User: What chemical problem does this site on a bacterial GIY-YIG domain-containing protein pose for a nanobody?

Target: MTKIYHIYIMSSISGVLYVGVTNNLVRRVWQHKMKLTEGFTKKYNCFKLVYFEEYQDINEAIAREKQLKRWGRLKKENLINKINPKWRDLLEEPNVGR

Starting binder: QVQLVESGGGLVQPGGSLRLSCAASGFAVAIGEMTWVRQAPGKGPEWIADIKYGEQTIRDDSTKGRFTISRDNAKNTLYLQMTSLKPEDTALYYCTAKRTIFGSSGKTIEYRGPGTQVTVSS

A model of the two together, with the target as the first chain:
């Protein structure tokens, strides 16, 4: 069974970027959103998934995460802008089927 | 192992409505680039609509807005809502998913389901 890994970049409303790696992107992003909702002022808490890459090799995913963490802001912004120029939340929770 | 399974097809009268489902396993619909495709007998495949990351509901341009693609991430399911159905909509409808794998294994992988038949007839 092939394992799947993701590196990802989250953005706060103030533009702070967070880089992570996970074996379950949907769950991890949800965890980030839930903690922000519970732990900080609700008026300003907005965490958006703005970028991710999928890997089948955990060592390559970890290496990429470390690389992205070393990058300055401009390089990360350029990467995000290539596929998500509007910086949309790529994993907004759907309200279908209620 | 990625699997896509469509359902909701059947016989429907002209002017009617139908909602198709594409249930996914081994693949998170929320982070997929997914499509609905149809194929009528004796014809090549016809791409209907796609839904990209960050999109929840897309109205299909190729059917002049009669079809709407959407997804429910909690149920890991993609939908195709069809309205104002016409006999020419008769086809096998299936969903596809596309993933881009990075790194030394870099490639695009496409998955498709077996499809569900839609027949629009009096």
């Amino acid at each position: 069974m092939t394992k799947i890994y993701h590196i990802y970049i989250m953005s706060s409303i103030s533009g702070v970027l967070y880089v992570g790696v996970t074996n379950n992107l949907v769950r991890r992003v949800w965890q980030h959103k839930m903690k922000l909702t519970e732990g900080f002022t609700k008026k300003y808490n907005c965490f958006k998934l703005v970028y991710f890459e999928e890997y089948q090799d955990i060592n390559e995913a970890i290496a990429r995460e470390k690389q992205l963490k070393r990058w300055g802001r401009l390089k990360k912004e350029n990467l995000i802008n290539k596929i998500n120029p509007k910086w949309r939340d790529l994993l907004e929770e759907p309200n279908v089927g209620r | 192992q990625v699997q896509l399974v469509e359902s909701g097809g059947g016989l429907v009268q002209p002017g009617g409505s139908l909602r198709l489902s594409c249930a996914a396993s081994g693949f998170a619909v929320a982070i997929g680039e997914m499509t609905w495709v149809r194929q009528a007998p004796g014809k090549g495949p016809e791409w209907i609509a796609d839904i990209k990351y960050g999109e929840q509901t897309i109205r299909d341009d190729s059917t002049k807005g009669r079809f709407t693609i959407s997804r429910d991430n909690a149920k890991n399911t993609l939908y195709l809502q069809m309205t104002s159905l016409k006999p020419e909509d008769t086809a096998l409808y299936y969903c596809t998913a596309k993933r881009t794998i990075f790194g030394s294994s870099g490639k695009t992988i496409e998955y498709r389901g077996p499809g569900t038949q839609v027949t629009v007839s009096s």

Reply: The site mixes exposed hydrophobic side chains with charged ones, many acidic, across strands, helices and loops. A binder must cover the greasy patches while giving polar groups partners in place of water. All structures and outcomes here are computed rather than measured, and may be mistaken. Numbering is sequential along each chain, without an antibody scheme.

User: How does Ala30Arg alter the way the binder recognises the target?

Reply: Predicted recognition improves. In CDR1, alanine only grazes target Leu90 and Leu91, whereas arginine's long side chain lies against target Val26 and Leu91. Elsewhere, binder Glu55 gains a salt bridge to target Lys86 and contact with Arg88, although binder Ile31 leaves target Phe52. The gains presumably outweigh that loss, and this becomes the working design.

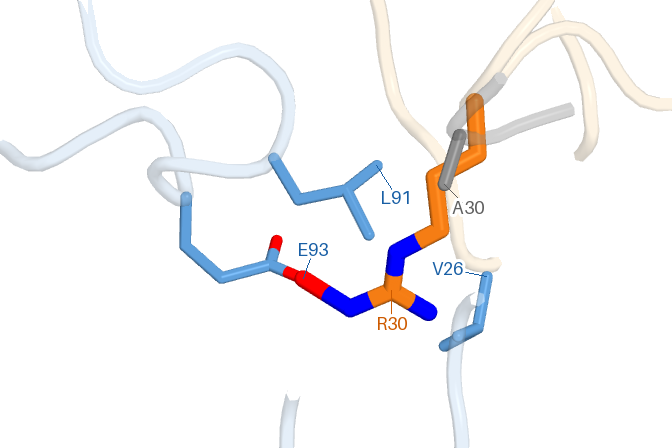
Ala30Arg, with the old side chain gray, the new one orange, and target Val26, Leu91 and Glu93 blue. These views use one predicted model apiece and draw its polar contacts as dashes; the text counts only contacts that most of the models share.

User: Phe102Tyr: keep or toss, binding-wise?

Reply: Either, as predicted binding is unaffected. Both rings at this CDR3 position rest on target Glu53 and Tyr55, and the backbone hydrogen bond with target Glu54 persists. The added hydroxyl finds no evident partner, and Phe102 stays.

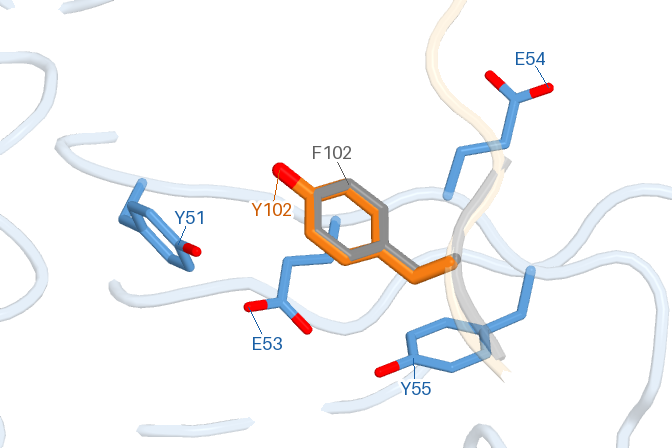
Phe102Tyr beside target Tyr51, Glu53, Glu54 and Tyr55.

User: True or false: Arg99Asn would outperform the working design.

Reply: False, it is predicted to underperform badly. Arg99 in CDR3 forms a salt bridge with target Glu54, which the shorter, neutral asparagine cannot reproduce. That probably explains why the variant has no reliable placement on the target. Arg99 stays.

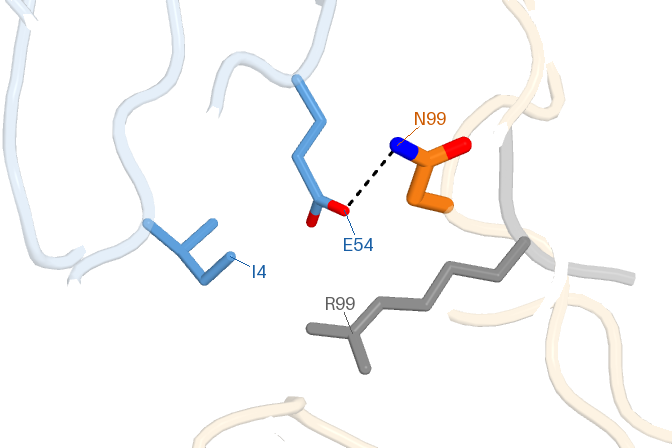
Arg99Asn with target Ile4 and Glu54.

User: Should Arg30Pro + Glu55Tyr + Ile101Lys be avoided?

Reply: Not necessarily; the combination is modelled as neutral. Binder Pro30 keeps target Leu91 but loses Val26. In CDR2, Tyr55 trades the salt bridge for wider packing and hydrogen bonds to target Asn84 and the Lys86 backbone. Binder Lys101 hydrogen-bonds to target Gln56 but loses isoleucine's contact with target Tyr55. Gains and losses may cancel, and none of these changes is kept.

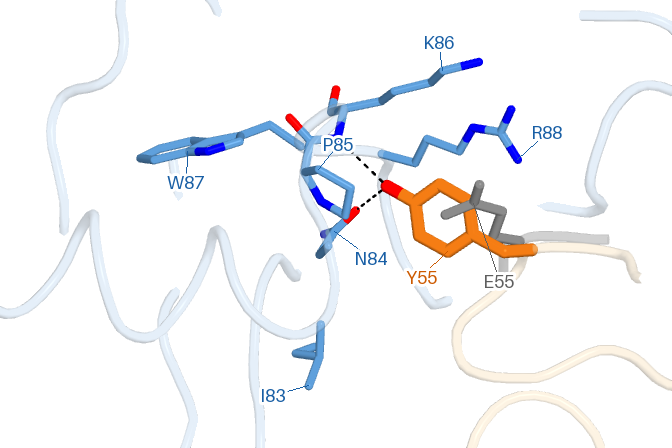
Glu55Tyr near target Asn84, Pro85, Lys86 and Arg88.

User: What is the net effect of Lys107Arg on binding?

Reply: No net effect is predicted. This CDR3 lysine has no lasting partner, while arginine hydrogen-bonds to target Gln56. Binder Glu55 meanwhile loses contact with target Arg88. A hydrogen bond that competes with water may be worth little, and the working design stands.

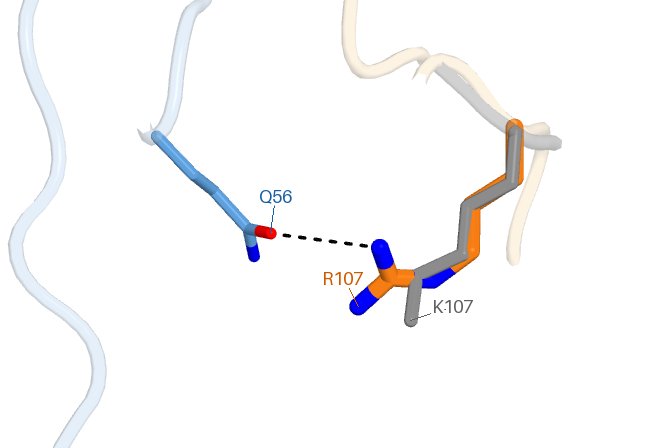
Lys107Arg beside target Gln56.

User: Is the binder worse after Ile101Arg?

Reply: Yes, it is expected to bind worse. Isoleucine lies across target Glu54, Tyr55 and Gln56. Arginine keeps the first and hydrogen-bonds to the last but loses target Tyr55, and binder Glu55 leaves target Arg88. The new bond may not repay the lost packing; lysine makes a similar trade in the earlier tie, where companion changes could mask the cost. Ile101 stays.

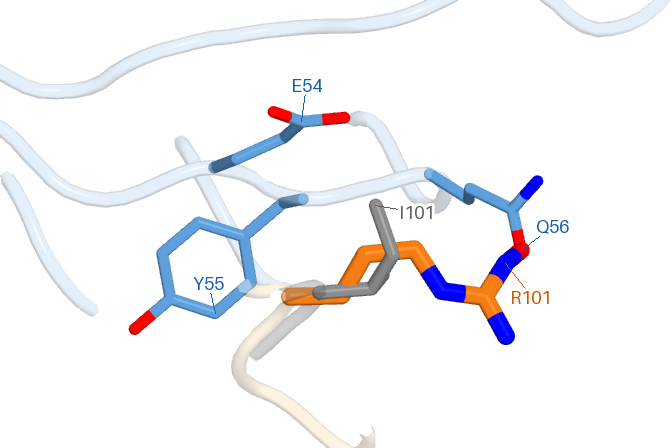
Ile101Arg against target Glu54, Tyr55 and Gln56.

User: How does Tyr53Phe + Thr100Ile + Phe102Ile alter recognition?

Reply: Predicted recognition worsens sharply, with no dependable bound arrangement. In the working design, binder Tyr53 contacts target Phe52, Ile83 and Leu90, binder Thr100 skims target Glu54, and binder Phe102 covers target Glu53 and Tyr55. Losing a hydroxyl or a flat ring could matter, as could extra bulk at 100, but blame cannot be divided. All are dropped.

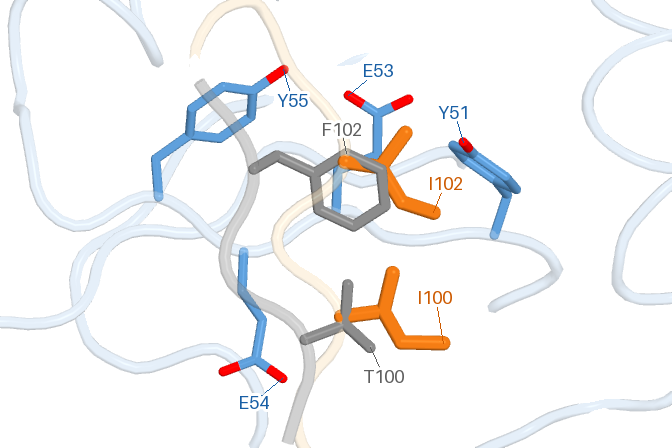
Phe102Ile + Thr100Ile near target Tyr51, Glu53, Glu54 and Tyr55.

User: Gly54Arg + Ile101Thr + Gly103Asn: keep or toss?

Reply: Toss; computed binding is far worse, and the variant's contacts are uncertain. Beforehand, binder Gly54 brushes target Arg88 and Leu90, and binder Gly103 brushes target Tyr55 and Glu60. Arginine might repel target Arg88, threonine offers less hydrophobic surface than isoleucine, and replacing glycines may strain the loops. This round cannot separate those possibilities.

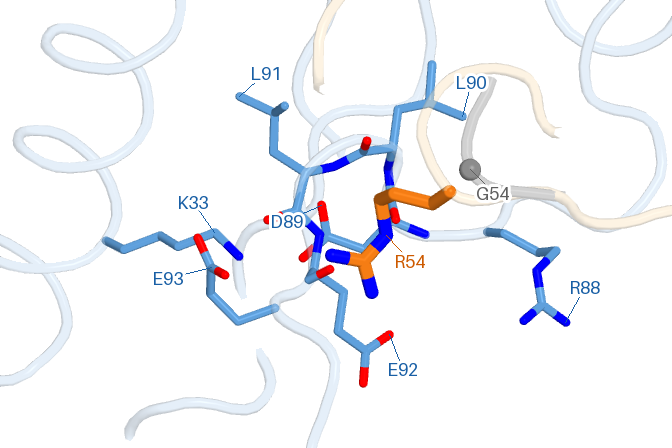
Gly54Arg, laid onto the earlier design's pose, near target Arg88, Asp89, Leu90 and Glu92.

User: True or false: Ser105Gln would outperform the working design.

Reply: False, the two are predicted to tie. This CDR3 serine hardly reaches target Glu60, and glutamine only skirts target Gln56 and Glu60, while binder Glu55 loses target Arg88. The position seems peripheral, and serine stays.

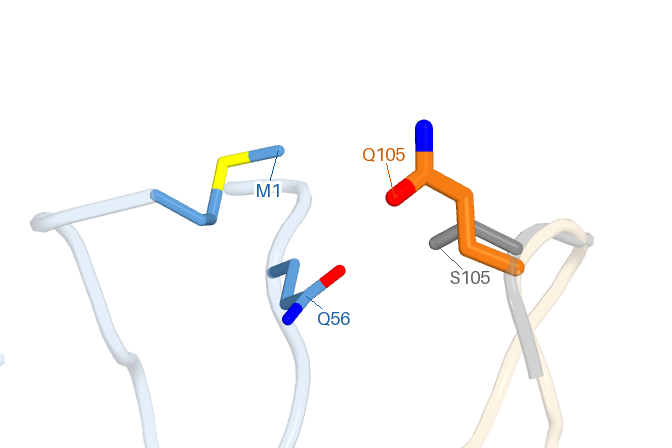
Ser105Gln with target Met1 and Gln56.

User: Should Ile31Leu + Gln56Ile + Lys107Arg be avoided?

Reply: No, it boosts predicted binding. Binder Leu31 meets target Phe52, where isoleucine meets Leu91. Binder Ile56 replaces an unengaged glutamine and settles on target Pro94, and binder Arg107 hydrogen-bonds to target Gln56. Binder Ile51 and framework Arg71 also reach target Pro94, the arginine bonding to the target's Glu92 backbone, while binder Glu55 loses target Arg88. Since Lys107Arg alone is neutral, the hydrophobic changes look likelier contributors, though neither is isolated. All three are carried forward.

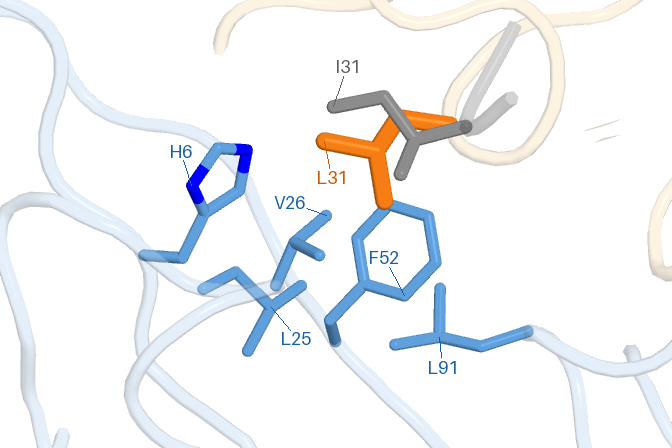
Ile31Leu among target Leu25, Val26, Phe52 and Leu91.

User: What is the net effect of Arg99His + Phe102Ser + Gly103Gln?

Reply: A large net loss in predicted binding, with no trustworthy complex. The binder gives up the arginine that pairs with target Glu54, the ring over target Glu53 and Tyr55, and a flexible glycine near target Glu60. Any of these could contribute, and the set is discarded.

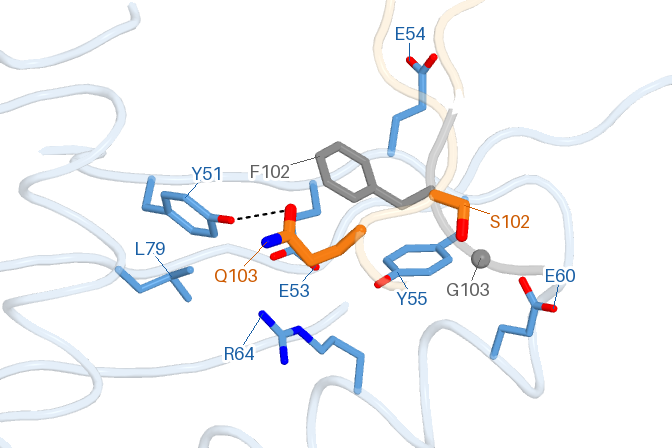
Phe102Ser + Gly103Gln near target Glu53, Glu54, Tyr55 and Glu60.

User: Is the binder worse after Gly54Tyr?

Reply: No, it is modelled to bind better. Glycine makes only glancing contact with the target loop. Tyrosine hydrogen-bonds to target Asn84 and spreads over that residue, Arg88, Asp89, Leu90 and Glu92, so a broad ring with a polar tip appears to suit this mixed surface. Binder Tyr53 exchanges target Ile83 for Phe52, binder Arg71 loses its bond to target Glu92, and binder Asp72 escapes the like charge of target Glu93. Tyr54 joins the working design.

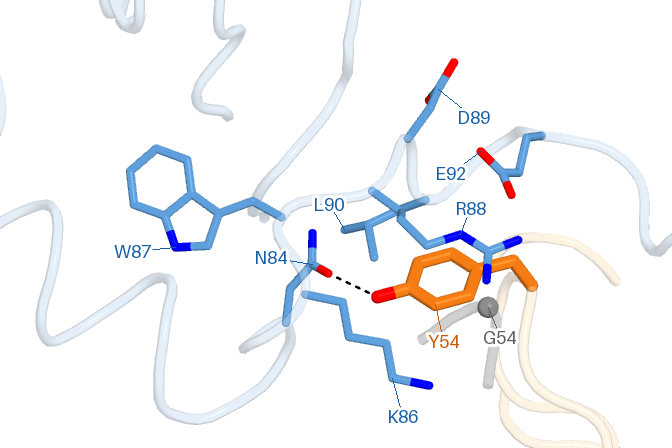
Gly54Tyr against target Asn84, Arg88, Asp89, Leu90 and Glu92.

User: How does Tyr54Glu + Arg99Tyr + Ser104Tyr alter recognition?

Reply: Computed recognition worsens greatly, leaving no clear way to dock. Glutamate replaces the ring beside acidic target Asp89 and Glu92, position 99 loses the charge that pairs with target Glu54, and a bulky ring replaces the serine hydrogen-bonded to target Glu60. Each is plausibly harmful, and none is kept.

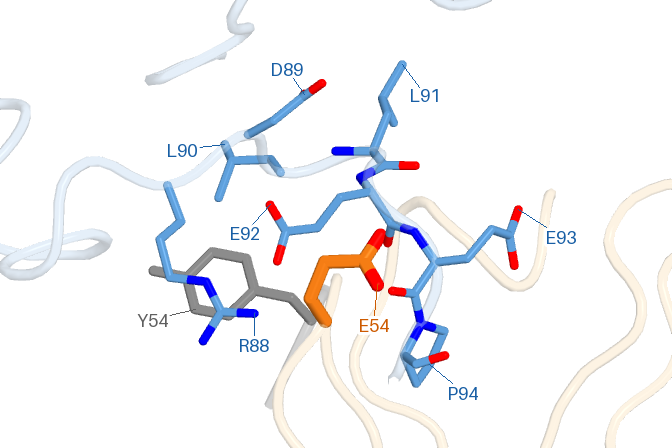
Tyr54Glu, laid onto the earlier design's pose, near target Arg88, Asp89, Glu92 and Glu93.

User: Ile56Val: keep or toss?

Reply: Toss; predicted binding worsens. Isoleucine reaches target Pro94, but valine, one carbon smaller, holds no stable contact here. Binder Leu31 also loses target Leu25. Reach seems to matter in this setting, so Ile56 stays.

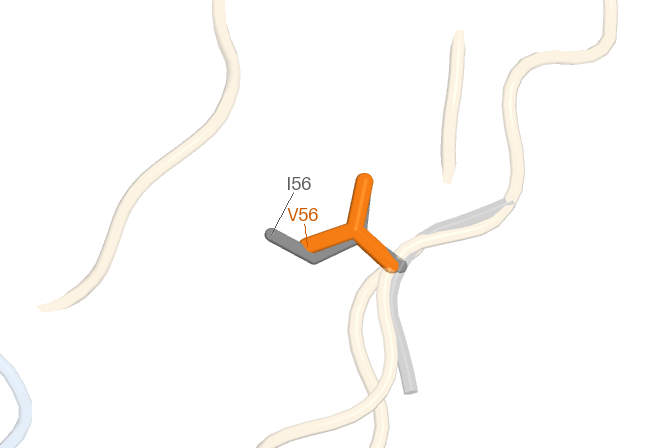
Ile56Val, with the old binder laid onto the new pose and no target residue close enough to draw.

User: True or false: Arg30Ala would outperform the working design.

Reply: True, it is predicted to outperform it. Arginine contacts target Val26 and Leu91 and bonds to the latter's backbone, whereas alanine merely grazes target Leu90 and Leu91. Those local losses do not explain the gain, though binder Glu55 acquires a salt bridge with target Arg98. Given the opposite preference in the first round, position 30 apparently depends on the surrounding sequence. Ala30 is carried forward.

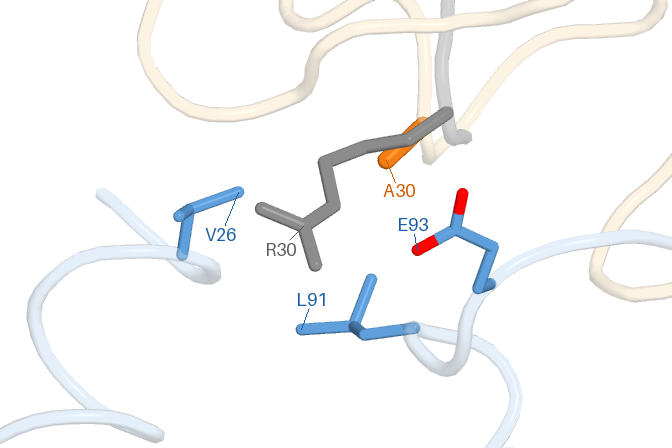
Arg30Ala beside target Val26, Leu91 and Glu93.

User: Should Leu31Trp be avoided?

Reply: Yes, expected binding drops steeply. Leucine fits against target Leu25, Val26 and Phe52. Tryptophan keeps these and adds target Leu49 and Leu91, while binder Glu55 loses its bridge to target Arg98. More contact need not mean a better fit, and the large ring may crowd this patch. Leu31 stays.

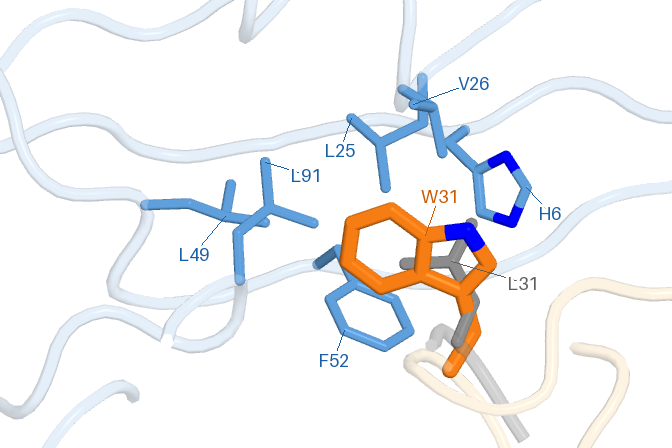
Leu31Trp among target Leu25, Val26, Leu49, Phe52 and Leu91.

User: What is the net effect of Ile56Val now that the binder carries Ala30?

Reply: No net effect is computed. Isoleucine now lies along target Pro94, Asn95 and Val96, pairing backbones with Asn95. Valine retains only Pro94, and binder Tyr54 also loses its backbone bond to target Asn95. Binder Glu55 switches from target Arg98 to Lys86, and binder Asn73 gains a hydrogen bond to target Glu93, which binder Asp72 approaches with like charge. The contacts do not readily explain the tie. Ile56 stays.

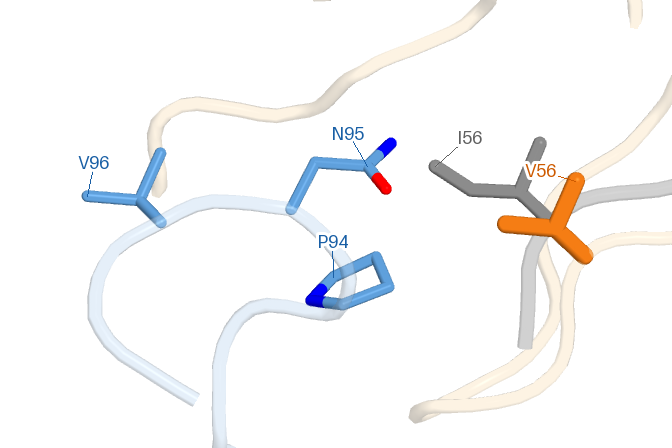
Ile56Val beside target Pro94, Asn95 and Val96.

User: Is the binder worse after Ile56Gly?

Reply: Yes, it is predicted to bind far worse. Glycine abandons the target's Pro94 to Val96 stretch and only brushes Arg88. Binder Ile51 loses target Pro94 and binder Tyr54 loses target Asn84, although binder Leu31 gains target Leu91. A side chain here probably helps brace CDR2 against the loop, and Ile56 is retained.

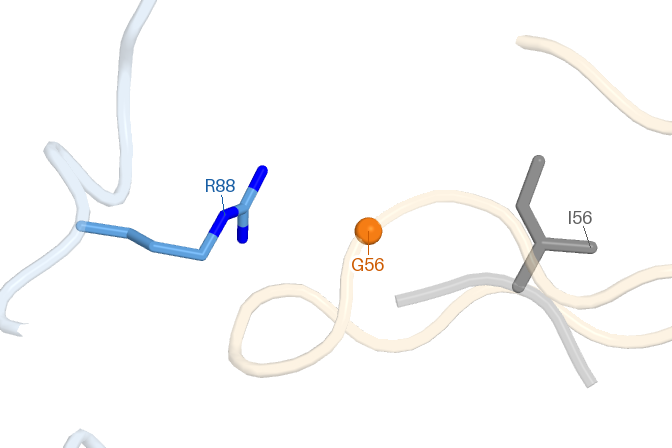
Ile56Gly near target Arg88, with the old binder laid onto the new pose.

User: How does Phe102Tyr alter recognition in the present working design?

Reply: Predicted recognition is essentially unchanged. Tyrosine preserves the packing against target Glu53 and Tyr55 and the backbone bond with Glu54, which it now also leans on. Binder Glu55 swaps target Arg98 for Lys86. Either ring seems to serve, and Phe102 stays.

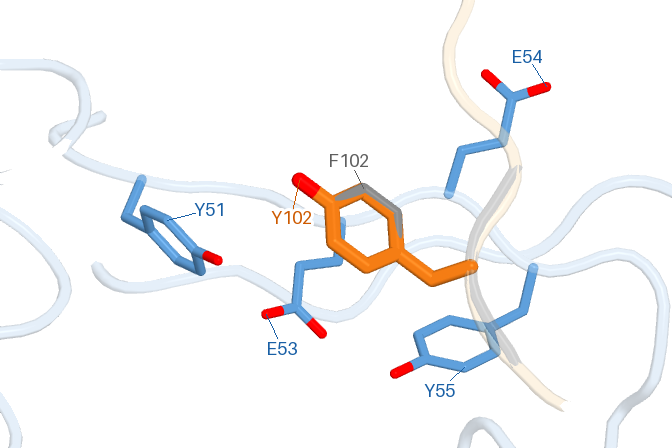
Phe102Tyr with target Tyr51, Glu53, Glu54 and Tyr55.

User: Which design ranks highest overall?

Reply: The one carrying Ile31Leu + Gly54Tyr + Gln56Ile + Lys107Arg. It is predicted to bind far better than the start, and its interface is modelled with confidence.

Final binder: QVQLVESGGGLVQPGGSLRLSCAASGFAVALGEMTWVRQAPGKGPEWIADIKYYEITIRDDSTKGRFTISRDNAKNTLYLQMTSLKPEDTALYYCTAKRTIFGSSGRTIEYRGPGTQVTVSS

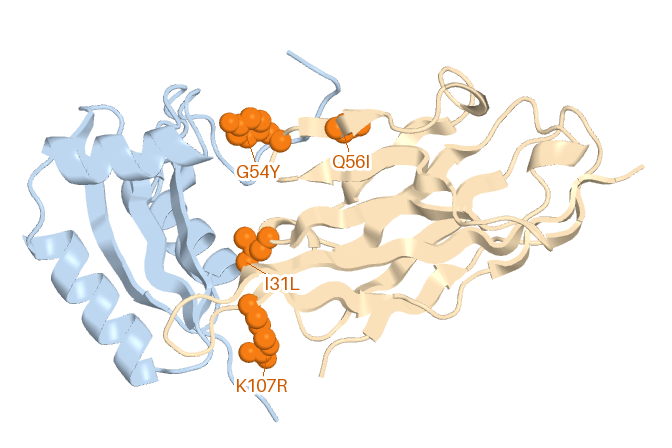
The whole final complex, with the target pale blue, the binder pale orange, and side chains that differ from the start as orange spheres.

User: What does this target want from a binder?

Reply: In CDR3, the predictions favor Arg99 for its salt bridge to target Glu54, hydrophobic Ile101, and phenylalanine or tyrosine at 102, where the backbone pairs with the target strand. Binder Ser104 hydrogen-bonds to target Glu60, though its worth is not isolated, while 105 and 107 tolerate the polar swaps tried.

In CDR1, they favor a medium aliphatic residue at 31 against target Leu25, Val26 and Phe52, with the choice at 30 depending on context. In CDR2, Tyr53 covers target Phe52 and Leu90, and the preference is for tyrosine at 54 to reach target Asn84 and isoleucine at 56 along target Pro94 to Val96. Valine suffices there in only one setting.

The predictions argue against giving up the binder's Arg99, against tryptophan at 31, glycine at 56 or arginine at 101, and, on evidence from combined changes alone, against removing the ring at 102.